# Mutating a minibinder against an L,D-TPase catalytic domain-containing protein

The target was an L,D-TPase catalytic domain-containing protein from Hyphomicrobiales.

Target sequence: MRVHRQPDDTRKGIIVAENRTILCALGRSGPSVFKREGDGATPANRYLYPISGFFRADRVQRPKSALAFEALTPDDGWCDAPADANYNMPVKLPFGASHEVMTRQDKLYDIGIILDWNMPVAGRKRFGGSAIFFHLCKPGYTPTEGCIAVEEADMRWLLQYMTTDTRIFVHR

Starting minibinder sequence: DDFPFPKDPGARRFALRLLRILAERALKRGDYDRVRELRRDYLAEFKDPEMRKAIERVLREVEEEHRQ

Every structure and outcome described here was predicted by computer, and none was confirmed by experiment.

## D8T

Applied to the starting binder, D8T was predicted to be detrimental to binding. The binder's Asp8, in the loop before helix 1, had rested against the target's Val91 and hydrogen-bonded to the backbone of target Lys92, while its own backbone bonded to target Asn86. Threonine kept only a glancing contact with Asn86.

Nearby, binder Ala11 lost its backbone hydrogen bond with target Pro90, which suggests that aspartate helped position the start of the helix as well. The starting design remained the template, the design on which the next mutant was built.

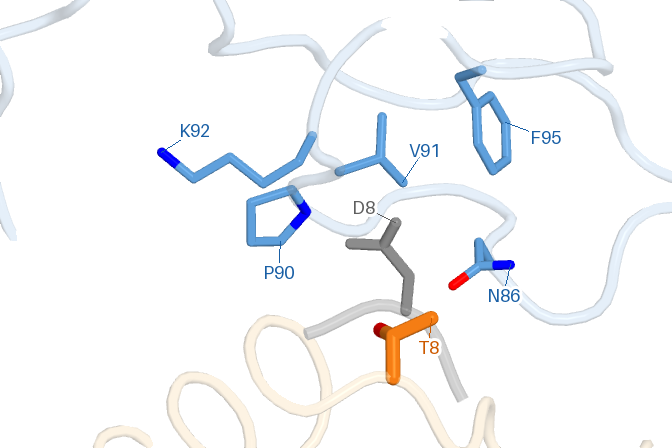
D8T beside target Asn86, Pro90, Val91 and Lys92, with the old side chain in gray, the new one in orange and target residues in blue. Dashes in these pictures mark polar contacts in a single prediction; only those that persist from model to model count as bonds in the text.

## K28R and E45F

Together, K28R and E45F were likely an improvement in predicted binding. On binder helix 1, Lys28 had only brushed the target's Asp165, whereas arginine formed a salt bridge with it, and binder Arg25 gave up its own bridge to that residue. On helix 2, Glu45 had lain against target Pro120 and paired with target Arg124. Phenylalanine settled against target Val121 and Ala122 instead.

An aromatic ring plausibly suited those small nonpolar side chains, and arginine's broad charged tip pairs well with a carboxylate, but neither mutation was tried alone. Both went into the template, despite a new close approach between two positive residues, binder Arg13 and target Lys92.

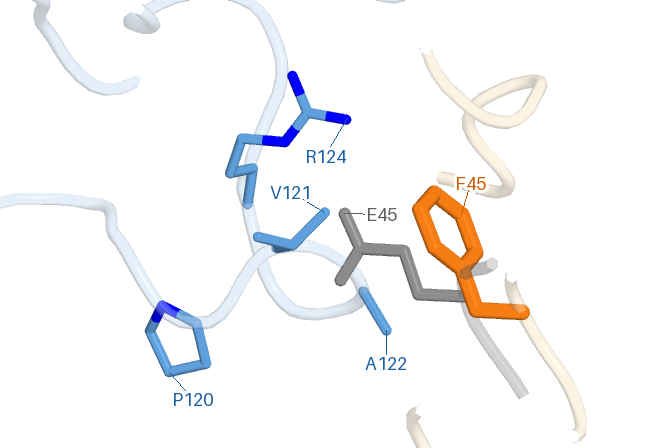
E45F with target Pro120, Val121, Ala122 and Arg124.

## F5E

With F5E, the binder was predicted to grip the target better. Position 5 lay in the binder's opening loop, where phenylalanine and glutamate alike only grazed the target's Ala85, so direct contacts did not explain the gain.

A charged residue may have suited this peripheral spot better than a large greasy ring. Binder Arg13 also no longer sat close to target Lys92, which may have eased some repulsion. F5E was carried forward.

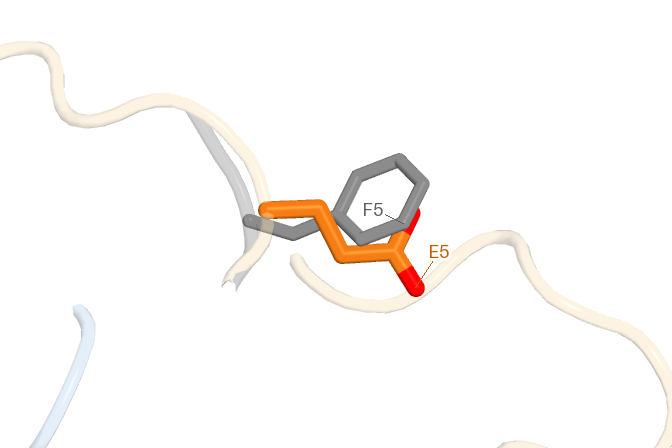
F5E, with no target residue near enough to be drawn.

## P6I

With P6I present, the binder's hold on the target was expected to stay about the same. Pro6, in the binder's opening loop, had nestled against target Ala85, Asn86 and Met89, and isoleucine kept only Met89. Elsewhere, binder Ala11 lost touch with Asn86 while binder Phe14 gained contact with Met89. These shifts may have roughly cancelled out, and the template kept its proline.

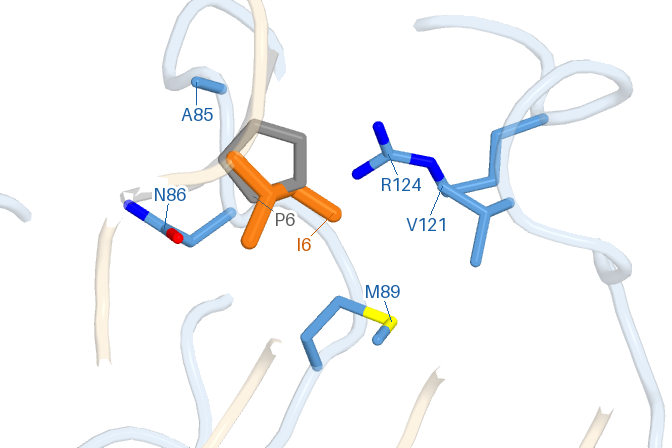
P6I near target Ala85, Asn86 and Met89.

## F3R and D8N

Predicted binding by the mutant carrying F3R and D8N trailed that of the template. The binder's Phe3 had fitted against target Tyr87, Arg124, Lys125 and Arg126. Arginine kept some packing against Arg126 but put a positive charge beside both target arginines, and the neighboring binder residues Asp1, Asp2 and Pro4 all lost contacts. Binder Asn8 preserved the interactions with target Val91 and Lys92, though not the backbone hydrogen bond to target Asn86.

Charge repulsion was a plausible cause, but its share could not be separated from that of D8N. Neither mutation was kept.

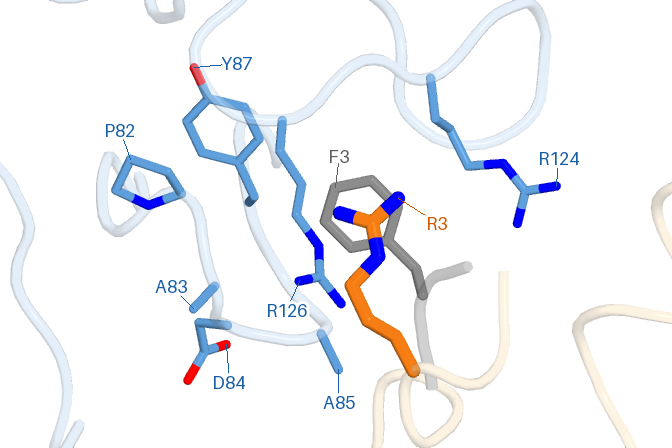
F3R among target Ala85, Tyr87, Arg124 and Arg126.

## P4L and R29Y

Applied to the template, P4L and R29Y were predicted to be neutral for binding. In the binder's opening loop, Pro4 had leaned on target Ala85, which leucine only skimmed. On helix 1, Arg29 had been hydrogen-bonded to target Tyr49, while tyrosine made just a faint contact with target Asp165.

Both contacts faded at no clear cost, suggesting that neither was central to the interface. The template was unchanged.

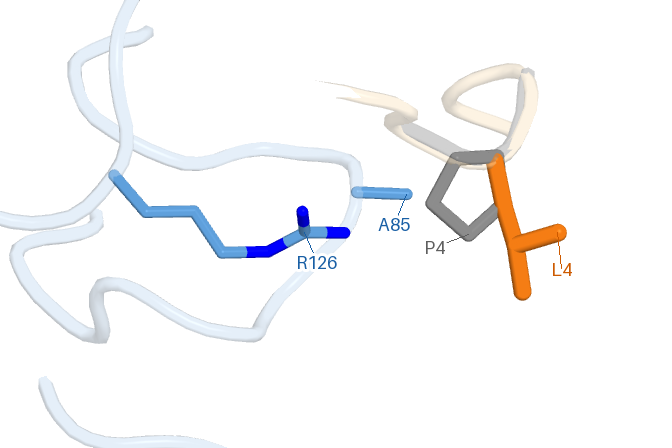
P4L with target Ala85 and Arg126.

## F3M and G10I

The pairing of F3M and G10I was likely a setback for modelled binding. Methionine at binder position 3 still reached target Tyr87, Arg124 and Arg126, but not Lys125. Early in helix 1, isoleucine pressed against target Pro90 and Val91, where glycine had hardly met the surface. Meanwhile binder Asp8 lost its hydrogen bond to the backbone of target Lys92, and binder Arg13 its salt bridge with target Glu70.

Bulk at position 10 may have displaced those neighbors, or flexible methionine may have been a poor substitute for a flat ring. Both mutations were dropped.

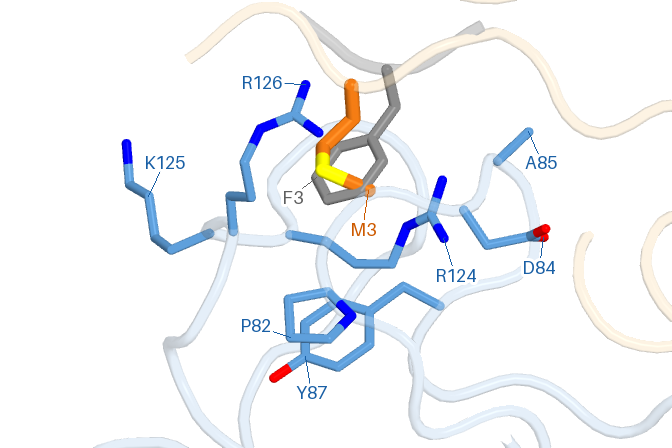
F3M beside target Tyr87, Arg124, Lys125 and Arg126.

## I21V

With I21V, the binder's computed grip on the target improved. Ile21, on binder helix 1, had touched both Ile51 and Thr164 of the target. Valine, one carbon smaller, kept only Thr164.

No new contact accounted for the gain. One possibility is that the smaller side chain let the helix sit more comfortably against the target. I21V joined the template.

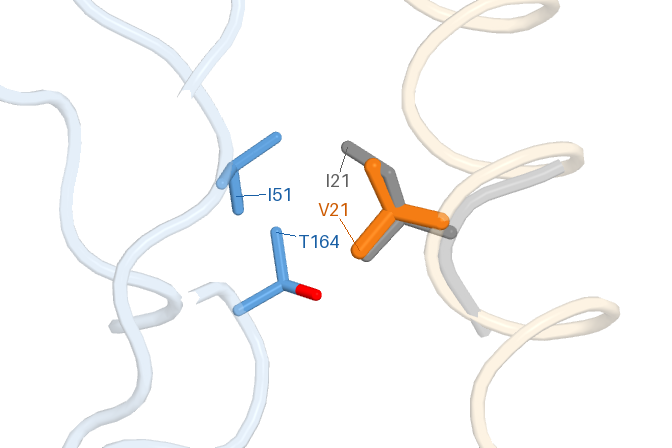
I21V with target Ile51 and Thr164.

## G10S

Once G10S was in place, the binder's hold was predicted to remain much as it was. Serine on helix 1 turned glycine's marginal contacts with target Pro90 and Val91 into closer packing. Binder Pro9 also met target Lys92, and binder Phe14 met target Trp78.

There appeared to be room for a small side chain here, but the added contacts brought no clear benefit. The template kept glycine.

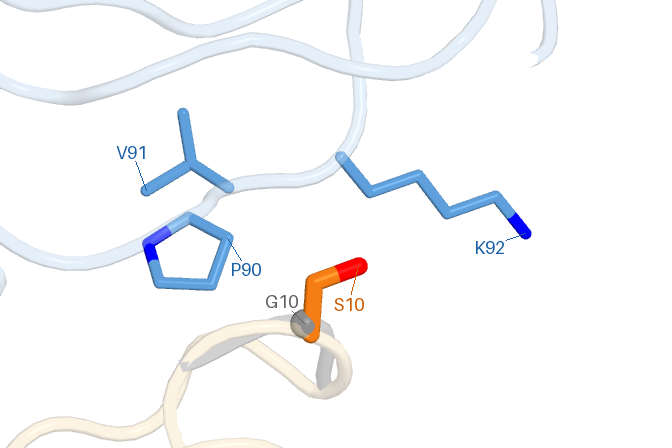
G10S next to target Pro90, Val91 and Lys92.

## F14V

Modelled binding by the F14V mutant fell far behind that of the template. From binder helix 1, Phe14 had reached into a hydrophobic patch formed by target Ile51, Pro90, Ile114 and Met119. Valine kept Pro90 and Met119 and picked up target Met89, but lost both isoleucines. Farther along the helix, binder Arg28 lost a hydrogen bond to target Thr164, and binder Arg29 a salt bridge with target Asp165.

Valine was probably too short to fill the patch, which seemed to need size as well as hydrophobicity. Phe14 stayed.

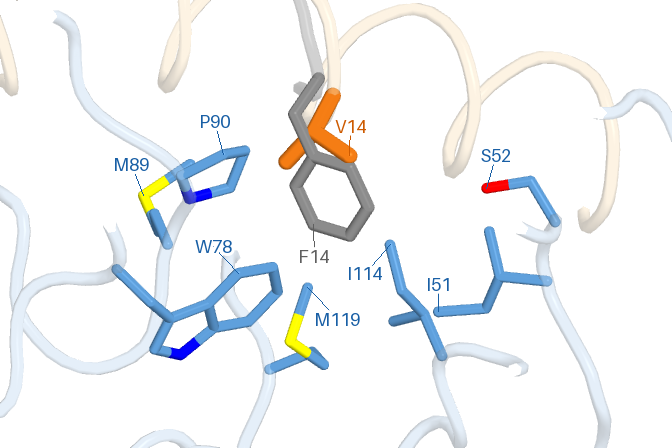
F14V among target Ile51, Met89, Pro90, Ile114 and Met119.

## A11L

Introduced into the template, A11L was predicted to be highly detrimental to binding. Ala11, on binder helix 1, had sat against target Asn86 and Met89, close enough for its backbone to hydrogen-bond with that of target Pro90. Leucine retained the packing but lost the hydrogen bond, and binder Pro6 came away from Asn86.

Where two backbones approach this closely, a larger side chain can wedge them apart, and that was the likely problem. A new contact between binder Phe14 and target Trp78 did not make up for it, and alanine was retained.

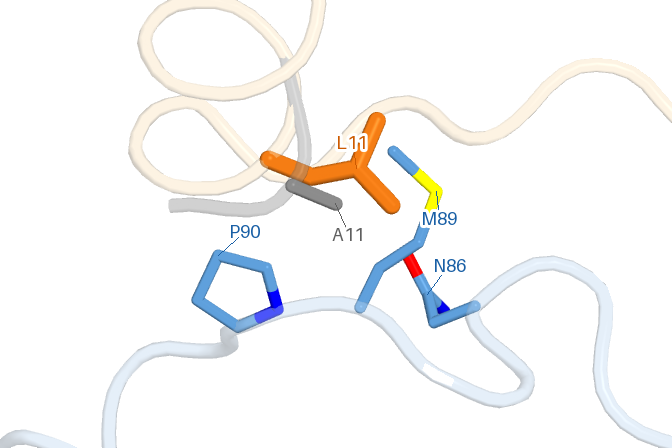
A11L with target Asn86, Met89 and Pro90.

## L18P and F45Y

Combining L18P with F45Y was likely a large setback for predicted binding. In the middle of binder helix 1, Leu18 had contacted target Ile51 and Pro120, and proline kept only Ile51. Contacts shifted along the helix: binder Arg17 and Leu22 gained packing, while Arg28 and Arg29 lost bonds to target Thr164 and Asp165, respectively. On helix 2, Tyr45 kept target Val121, added Ala122 and hydrogen-bonded to target Arg124.

Proline lacks the amide hydrogen that a helix relies on, making L18P the likelier culprit, although no mutant isolated it. Neither mutation was carried forward.

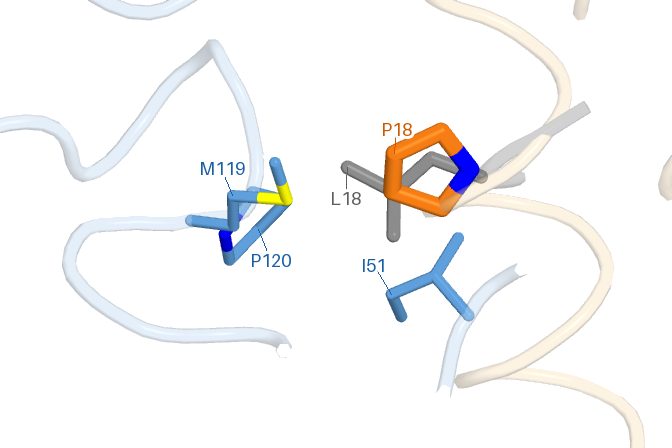
L18P near target Ile51, Met119 and Pro120.

## R13M and D41Q

With R13M and D41Q, the binder was expected to grip the target about as well as before. Arg13 on binder helix 1 had formed a salt bridge with target Glu70, whereas methionine found no lasting partner. On helix 2, glutamine rested against target Ala122, which Asp41 had scarcely reached.

The salt bridge may have been dispensable because binder Arg17 also paired with Glu70, or the two mutations may have offset each other. The template stayed as it was.

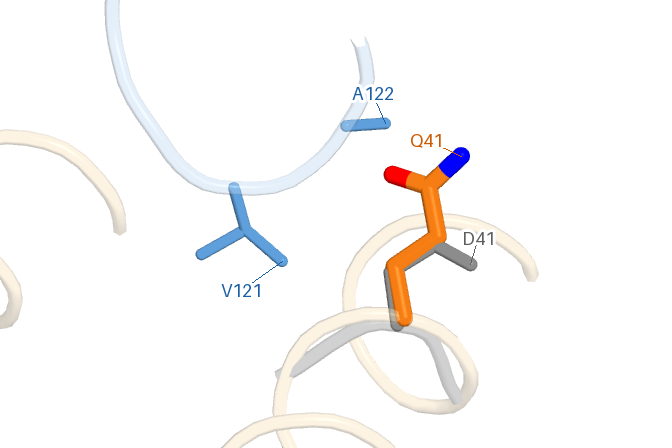
D41Q beside target Val121 and Ala122.

## D8Y

With D8Y present, the binder's hold on the target was predicted to loosen. Tyrosine spread from the binder's opening loop across target Val91, Lys92 and Phe95 and hydrogen-bonded to the target backbone at Lys92 and Pro94. However, the bond from the binder's backbone to target Asn86 disappeared.

Threonine and asparagine had lost that same bond, so aspartate may have supported a loop shape that mattered more than extra packing. Asp8 remained in the template.

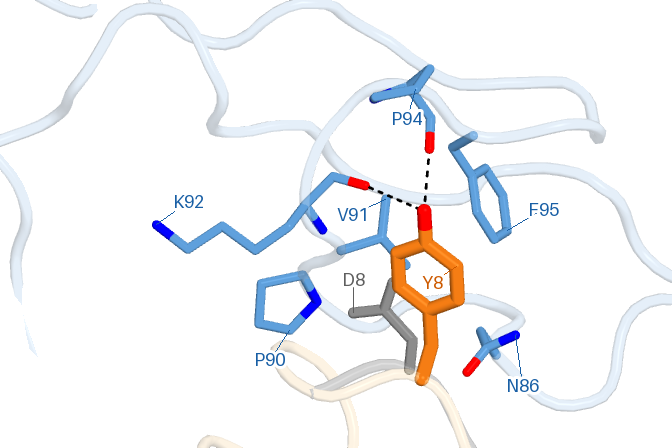
D8Y with target Asn86, Val91, Lys92, Pro94 and Phe95.

## D41L

Computed binding by the D41L mutant resembled that of the template. Asp41 on binder helix 2 had lain at the fringe of target Val121 and Ala122, and leucine made firmer contact with Ala122, much as glutamine had. Acidic, neutral polar and hydrophobic side chains all seemed acceptable here, as might be expected at the rim of an interface. The mutation was not adopted.

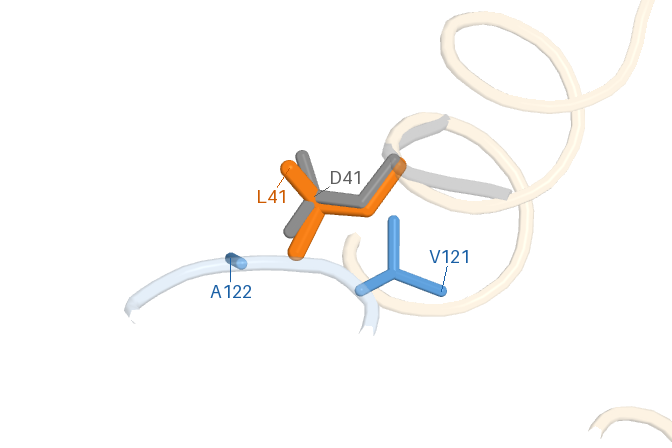
D41L next to target Val121 and Ala122.

## F46E

Applied to the template, F46E was predicted to weaken binding. Phe46, in the binder loop after helix 2, had only lightly touched target Val121, and glutamate made no consistent contact with the target. Binder Tyr42 lost its packing against Val121, although binder Phe45 gained some against target Ala122.

The ring may therefore have worked indirectly, by holding its neighbors in position. The template kept Phe46.

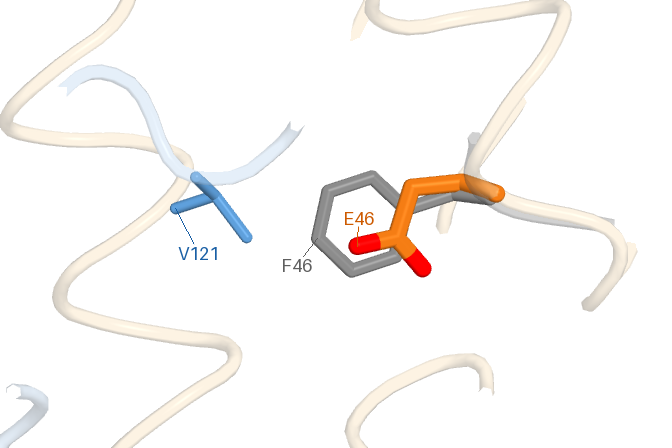
F46E with target Val121.

## The final design

The best design overall carried F5E, I21V, K28R and E45F. Its predicted binding was far better than that of the starting design, and its interface was modelled with confidence.

Final sequence: DDFPEPKDPGARRFALRLLRVLAERALRRGDYDRVRELRRDYLAFFKDPEMRKAIERVLREVEEEHRQ

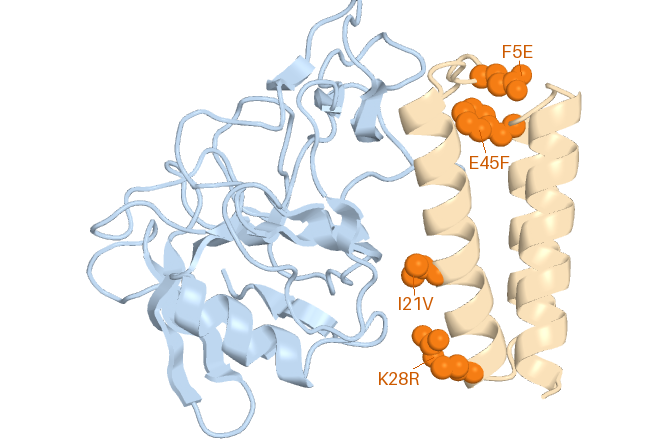
The whole final complex, with the target in pale blue, the binder in pale orange and the side chains that differ from the start as orange spheres.

## What this target wants from a binder

The predictions favored an intact helix 1 with a large hydrophobic ring at position 14, covering the target's Ile51, Pro90, Ile114 and Met119. They also favored a small residue at 11, where alanine allowed a backbone hydrogen bond with target Pro90. Leucine at 18 appeared to suit target Ile51 and Pro120, and valine was preferred to isoleucine at 21.

In the binder's opening loop, the models favored aspartate at 8 and glutamate over phenylalanine at 5. Beyond helix 2, they preferred phenylalanine to glutamate at 46. Support for three other binder residues came only from double mutants: Phe3 against target Tyr87 and the nearby basic loop, Arg28 opposite target Asp165, and Phe45 on target Val121. Binder positions 4, 6, 13, 29 and 41 tolerated the substitutions tried, and position 10 accepted serine.

The predictions argued most strongly against shrinking the binder's Phe14, enlarging Ala11 and, probably, putting proline in the middle of helix 1. Replacing Asp8 was also disfavored, as, with less certainty, was a positive charge beside the target's Arg124 and Arg126. Extra contacts alone were a poor guide to predicted binding, especially when they came at the cost of an existing backbone hydrogen bond.